# Improving a minibinder against a DUF5655 domain-containing protein

The target is a DUF5655 domain-containing protein from Hyphomicrobiales.

Target sequence: MLDFAVPTRAAAKRPKPFDWQRPTQYDDCQKAAFHRAASNRLKLLAAQLDWPKADFDLRSNKAGIAVSGEIALHHERVYISVSQSCMGAQSGILIRTCKGRRDYTGGRNHFAALTLLDDPPALAERVTAVMAGG

Starting binder, the first template: HSPLVKNFIRLLSERTGLSEEIKYLWYPIVKKFAGTDNEARILLVLAYELRRFYNVVLSDKEAREILKQAKEE

Predicted structure:
Amino acid sequence: MLDFAVPTRAAAKRPKPFDWQRPTQYDDCQKAAFHRAASNRLKLLAAQLDWPKADFDLRSNKAGIAVSGEIALHHERVYISVSQSCMGAQSGILIRTCKGRRDYTGGRNHFAALTLLDDPPALAERVTAVMAGG
Amino acid sequence: HSPLVKNFIRLLSERTGLSEEIKYLWYPIVKKFAGTDNEARILLVLAYELRRFYNVVLSDKEAREILKQAKEE
């Protein structure tokens, strides 16, 4: 009896929605929860894009200058950063093209709403569009 | 504005070459955090958002160095 199938690179399971705007300042537990959720979502994004673990770095910086800190995914072609933005929820995901995994200054900034983290296929589509258009 | 704020904004402007962009971001950030966070933290948030919105090359370390210098003046 064969009880497994090799999964295709189909849409990842949608995670349970996270409250991305819940305040993290002066709340170490909520900051840790934000970082765990963001890291989980970026791993789901990488899976959606068919990126093996060797092809990206994922870093969590709770001491970062943003109030929430920052969670960043570094790929050869794209840098993705997640934080709570003071300029609004539509700016919480930063996506920019780059010239390699050490290129932190990259190309033009593109923004997406934090809630897109809960929709890995849609976020993957947005990242692909940024990589295609530069 | 306090001397810390004035010094930080001046040093940030000198380091980045931006002026109107800093003004544009400063007001919404202060409004959001007025009375709910410390001044030094608010200034670091300003540097962070300036980096994001205007693609400024400014690391976390550099922003904290500007803050240190602003405190010492």

All structures and binding changes here are predicted by a computational model, not measured.

## Trial 1: K32N/R52K/V57E

Does K32N/R52K/V57E make the binder stick better to the target? No, predicted binding is far worse.

In the template, K32 rests against target C86, and V57 grazes target T105. Binder R52 lies against target L94 and hydrogen-bonds to the target's S91 backbone, while its own backbone bonds to target N109. Lysine may be a poor substitute for arginine's broad hydrogen-bonding tip, but the variant cannot be placed reliably, and no swap can be blamed alone.

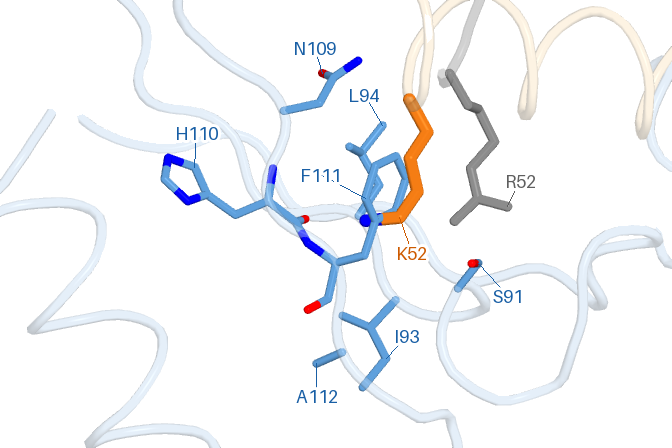
R52K laid onto the template's pose near target S91, L94 and N109, with the old side chain gray, the new one orange and target residues blue. Dashes in these pictures mark polar contacts in a single prediction; the description keeps to bonds found in a majority of the models.

## Trial 2: K32N/N55T/D60V

Does K32N/N55T/D60V damage the interface? Yes, predicted binding suffers badly.

Besides K32's contact with target C86, the template has a hydrogen bond from loop residue N55 to the backbone of target G107, and D60 sits against target I65. The model finds no convincing position for the variant, so the cost of each swap is unknown.

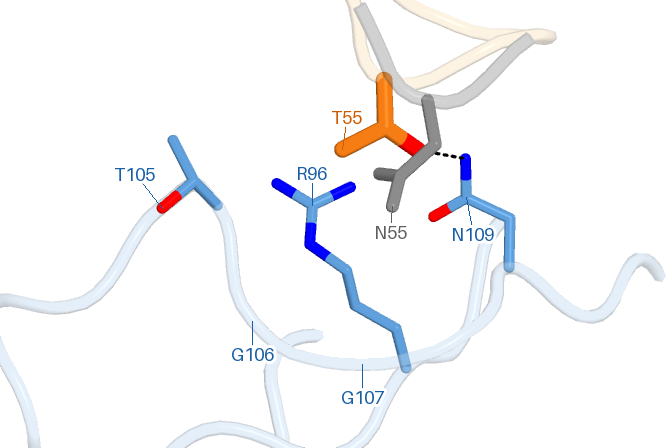
N55T beside target R96, T105, G107 and N109.

## Trial 3: I29P

Is binding preserved in the I29P variant? No, it is predicted to fall sharply.

Binder I29, in helix 2, presses against target C86, and no dependable complex emerges with proline there. Proline lacks the backbone hydrogen that a helix relies on, so it probably distorts helix 2 as well as removing a hydrophobic contact.

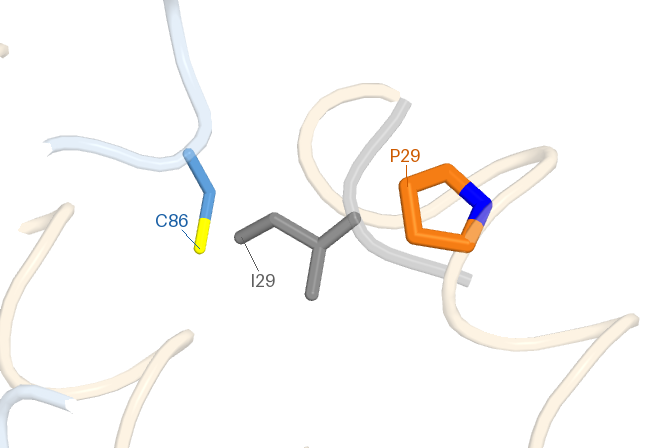
I29P laid onto the template's pose beside target C86.

## Trial 4: D60N

Does D60N compromise recognition of the target? Yes, modelled recognition is weaker.

Binder D60 touches target I65, while the variant's placement is uncertain. Asparagine is nearly the same size, so that contact hardly explains the loss. One possibility is that aspartate's short, negatively charged side chain steadies the beginning of helix 4.

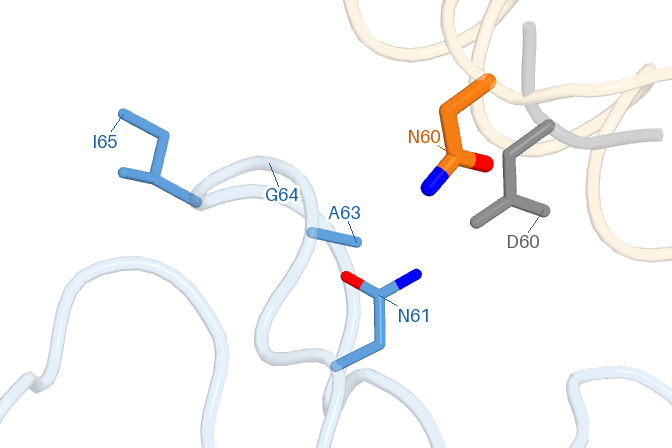
D60N near target N61, A63, G64 and I65.

## Trial 5: R41S/Y48A/R64E

Does R41S/Y48A/R64E give the binder a better grip? No, it makes computed binding worse.

In the template, R41 hydrogen-bonds to the backbone of target G64, and R64 brushes the same loop. Binder Y48 covers target I65 and A66 and hydrogen-bonds to target S83. The variant has no clear binding position. Shrinking large interface side chains is a plausible cause, though the charge reversal may also contribute.

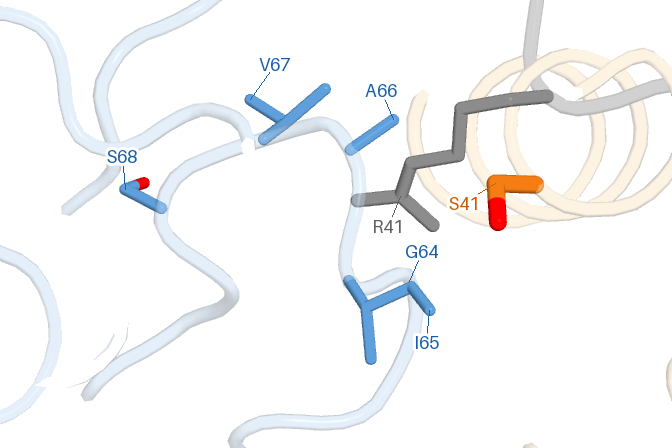
R41S beside the target stretch from G64 to S68.

## Trial 6: L44N

Does L44N harm the interface? Yes, binding is expected to suffer.

Binder L44, in helix 3, meets target I65 in a hydrophobic pairing. Polar asparagine is probably a poor partner for that isoleucine, although the variant's contacts cannot be established. The starting design remains the template.

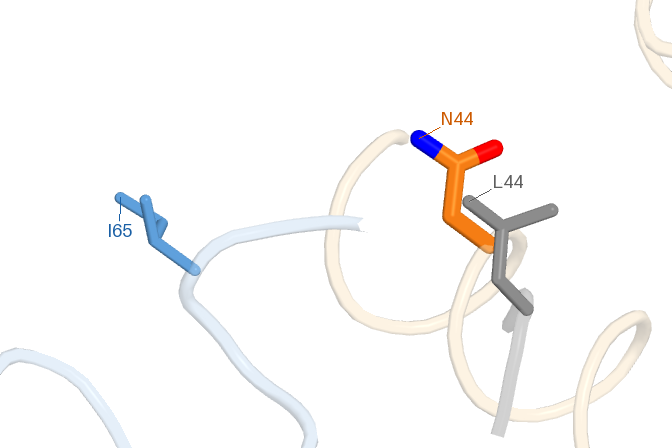
L44N next to target I65.

## Trial 7: L43A

Does binding survive the L43A swap? Yes, and it is predicted to improve greatly.

Neither leucine nor alanine at this helix 3 position makes steady contact with the target. Elsewhere, binder R52 gains a hydrogen bond to the backbone of target G92, and the backbones of binder R52 and F53 gain bonds to target R96 and N109, respectively. Binder R41 no longer sits near the like charge of target K31, while F53 loses touch with target S91.

The smaller side chain may let the helices settle into a better fit. L43A joins the template.

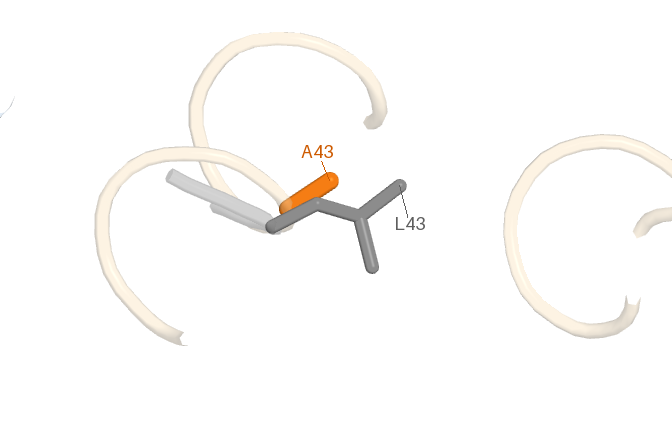
L43A, with no target residue close enough to draw.

## Trial 8: V57E

Does V57E impair recognition of the target? No, predicted recognition improves.

Valine in this binder loop only skims target T105, whereas glutamate settles against it, perhaps thanks to its longer reach. The same swap was part of the losing combination in trial 1, on an earlier template, so a group's result need not describe each member. V57E is carried forward.

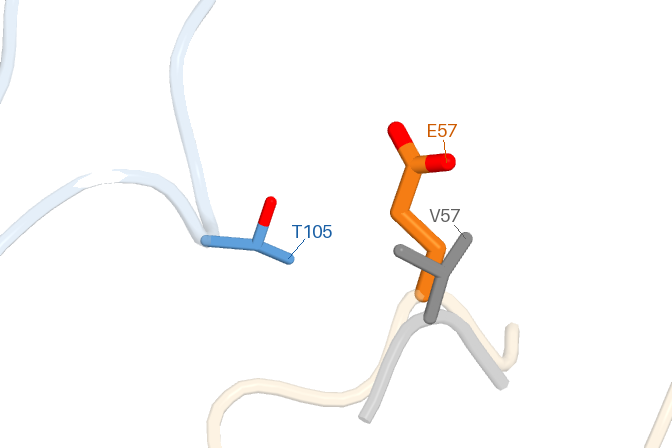
V57E beside target T105.

## Trial 9: Y48F

Does Y48F make the binder hold on more tightly? No, modelled binding gets worse.

Phenylalanine keeps the ring's contacts with target I65, A66, E70 and S83, but lacks the hydroxyl that hydrogen-bonds to E70 and S83. Binder R41 and R52 also lose bonds to the target backbone at A66 and G92. In this template, those losses together seem to outweigh gains such as a salt bridge from binder R51 to target E70. Tyrosine stays.

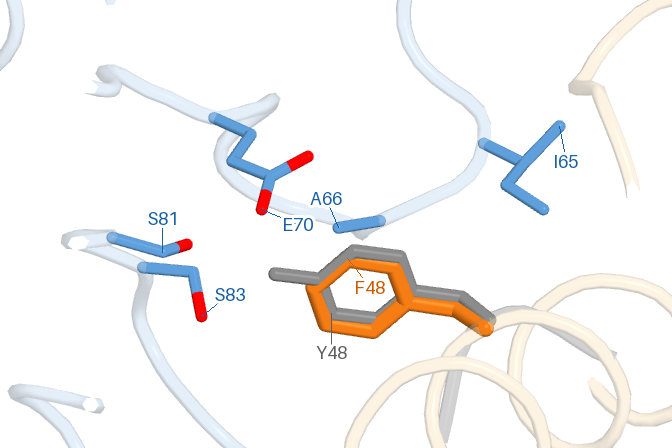
Y48F among target I65, A66, E70 and S83.

## Trial 10: P28Y/R41L/R52Y

Is the interface damaged by P28Y/R41L/R52Y? Yes, computed binding suffers severely.

In the template, P28 touches target M87, and R41 hydrogen-bonds to target Q25 and the target backbone at I65 and A66. Binder R52 bonds to target S81 and S83 and the backbone at S91 and G92. Leucine's side chain cannot hydrogen-bond, and tyrosine is unlikely to reproduce arginine's network. With no trustworthy model of the variant complex, however, the effects cannot be separated.

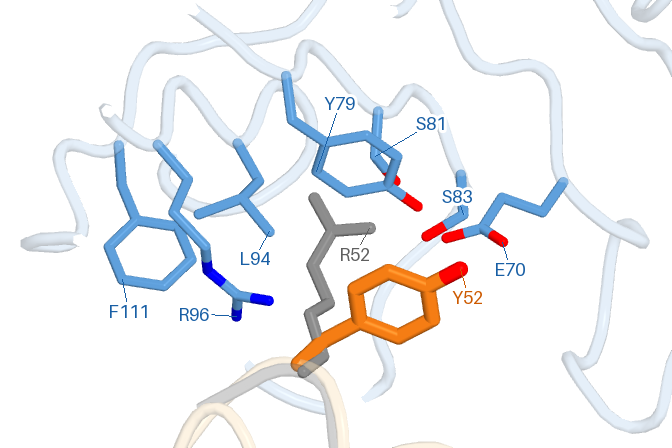
R52Y laid onto the template's pose near target S81, S83, L94 and R96.

## Trial 11: K23I/A34V/V45N

Is binding retained with K23I/A34V/V45N? It is retained and improved in the prediction.

Binder V34 reaches target V67, which alanine did not. Binder N45 keeps valine's contact with V67 and adds a hydrogen bond to its backbone, showing how an amide can suit a loop with free backbone groups. Binder position 23 has no lasting target contact before or after.

Helix 2 also changes its grip. Binder W26 now meets target C86 and M87, and V30 meets C86, while binder L25, P28 and K32 let go of that patch. No single swap can take the credit, and all three enter the template.

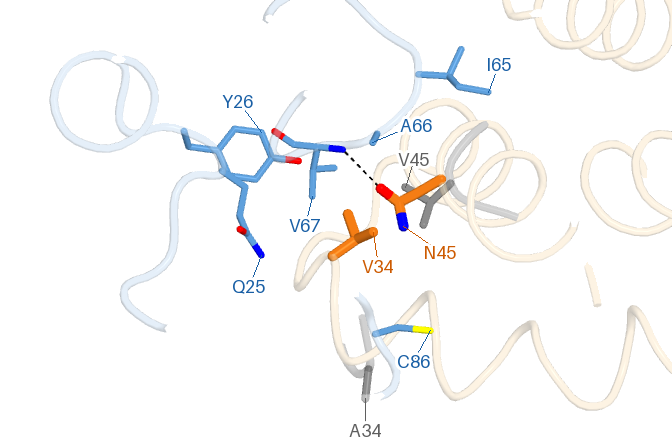
V45N and A34V near target Q25, Y26, V67 and C86.

## Trial 12: F33H/R52Y/F53L

Does F33H/R52Y/F53L compromise recognition? Yes, predicted recognition is heavily compromised.

Binder H33 keeps much of phenylalanine's footprint and hydrogen-bonds to the backbone of target Q84, but loses the bond to target Q25. Binder Y52 retains arginine's links to target S91, L94 and N109 and adds others. Binder L53 still touches target M87 but no longer S91 or F111.

Elsewhere, binder V30 and T36 lose target C86 and Y26, respectively. Poorer hydrophobic fit may contribute, but this mix of gains and losses does not clearly explain so large a drop.

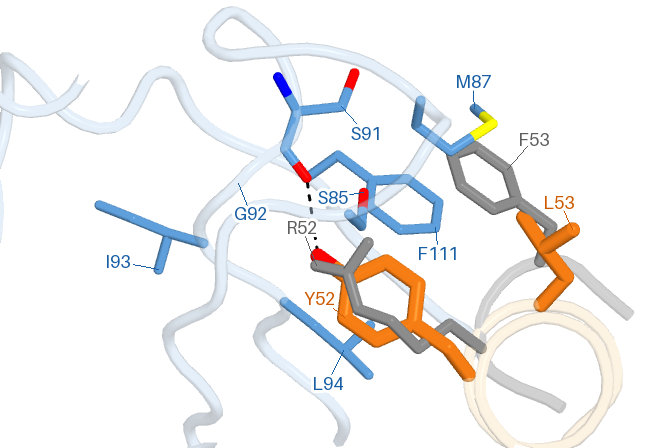
R52Y and F53L among target S85, M87, S91, L94 and F111.

## Trial 13: F33Y/V34I/D60E

Does F33Y/V34I/D60E help the binder stick? No, expected binding is much worse.

Binder F33 nestles among target V67, Q84, S85 and C86, with V34 also against V67 and D60 against target I65. Each swap is conservative but adds bulk, and the variant cannot be positioned with confidence. At least one of these sites may have little room to spare.

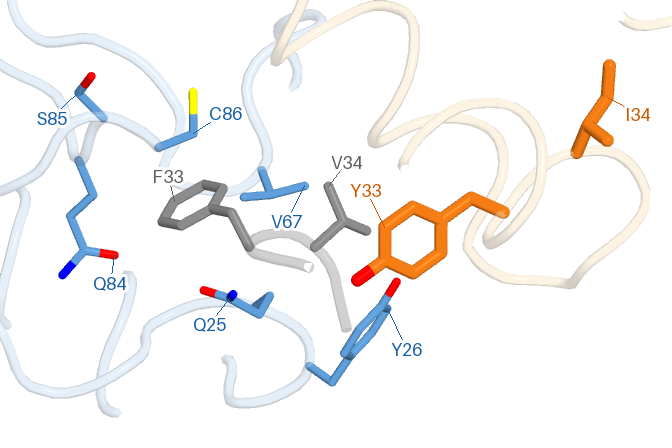
F33Y and V34I laid onto the template's pose near target V67, Q84, S85 and C86.

## Trial 14: Y48F

Does Y48F damage the interface of the current template? No, binding is predicted to hold about steady.

As in trial 9, the ring keeps its contacts, the hydrogen bonds to target E70 and S83 disappear, and binder R51 gains a salt bridge with E70. This time binder R41 and R52 lose no bonds, though N55 slips off target N109. The hydroxyl's value apparently depends on its surroundings. With no clear gain, the template keeps Y48.

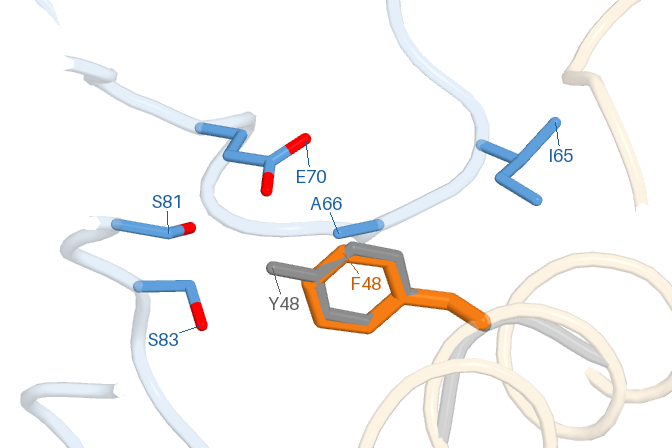
Y48F beside target I65, A66, E70, S81 and S83.

## Trial 15: E57S

Is binding preserved with E57S? Yes, it is essentially preserved in the model.

Serine gives up glutamate's contact with target T105. Meanwhile, binder N55 trades its contact with target N109 for a hydrogen bond to the T105 backbone, and the backbone of binder R52 bonds to target R96. These adjustments may compensate, and a negative charge here seems unnecessary. The template keeps E57.

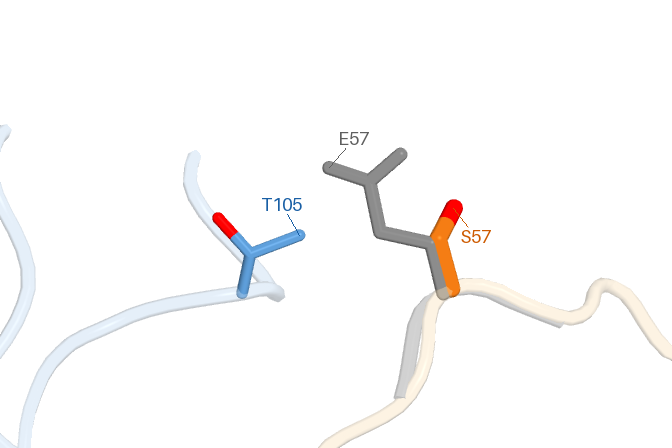
E57S near target T105.

## Trial 16: D60M

Does D60M weaken recognition of the target? Yes, computed recognition is far weaker.

Methionine still lies against target I65. Farther away, binder V30, V34 and T36 lose their respective contacts with target C86, V67 and Y26, although the V34 backbone gains a bond to target Q25. Together with D60N, this suggests that aspartate helps maintain the binder's shape or orientation, a role that simply touching I65 does not fill.

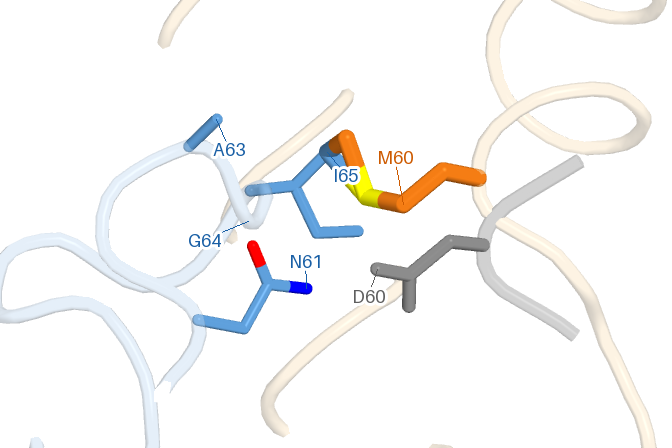
D60M beside target N61, A63, G64 and I65.

## Trial 17: W26Y

Does W26Y make the binder stick better? No, it makes predicted binding far worse.

Binder W26 lies across target C86 and M87, whereas tyrosine makes no steady contact. The binder shifts, and its T36, N55 and A63 lose their respective contacts with target Y26, N109 and I65. Tryptophan's larger ring system probably anchors helix 2 in a way that tyrosine cannot. The template is unchanged.

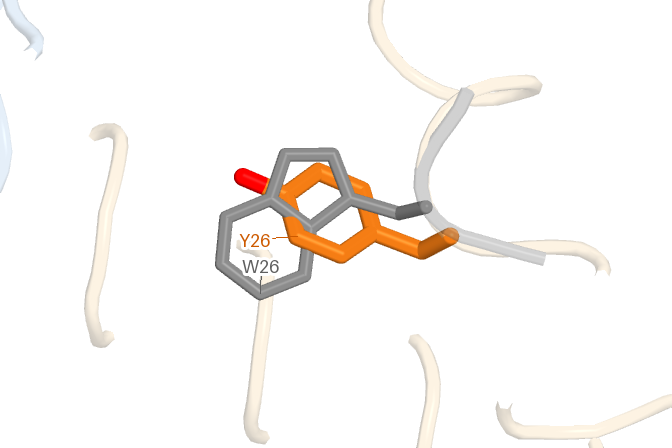
W26Y with the old binder laid onto the new pose, and no target residue close enough to draw.

## What the predictions favor

The best design is the template from trial 11, carrying K23I/A34V/L43A/V45N/V57E. Its interface is modelled with confidence, and its predicted binding is far better than that of the starting design.

Final sequence: HSPLVKNFIRLLSERTGLSEEIIYLWYPIVKKFVGTDNEARIALNLAYELRRFYNVELSDKEAREILKQAKEE

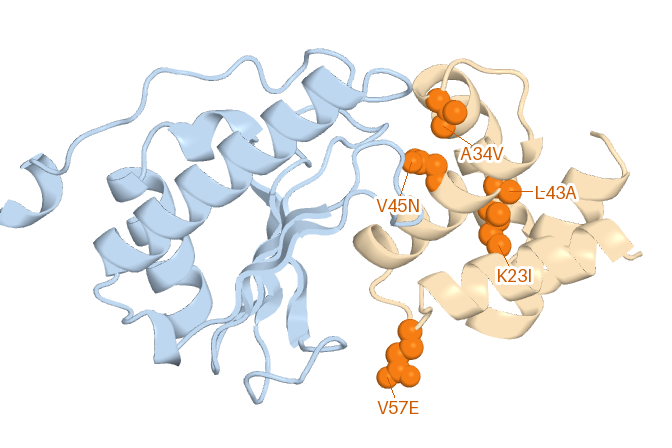
The whole final complex, with the target pale blue, the binder pale orange and side chains that differ from the start as orange spheres.

The predictions favor a hydrophobic face on binder helix 2. W26, I29, V30, F33 and V34 together cover target V67, C86 and M87, with tryptophan strongly preferred to tyrosine at position 26. On helix 3, hydrophobic L44 meets target I65, and aromatic F53 meets target M87 and F111.

Polar binder side chains complete the fit: R41, N45, E49, R52 and N55 hydrogen-bond to the target backbone at I65, V67, C86, S91 and G107, respectively. Binder position 48 suits an aromatic ring, with tyrosine the safer choice. Alanine is favored over leucine at 43 despite making no steady contact, position 57 accepts glutamate or serine, and position 60 favors aspartate.

The predictions argue against proline at binder position 29, asparagine at 44, and replacing D60. Every combination that replaces binder F33, R41 or R52 also loses predicted binding, so those residues are best kept, although none is tested alone.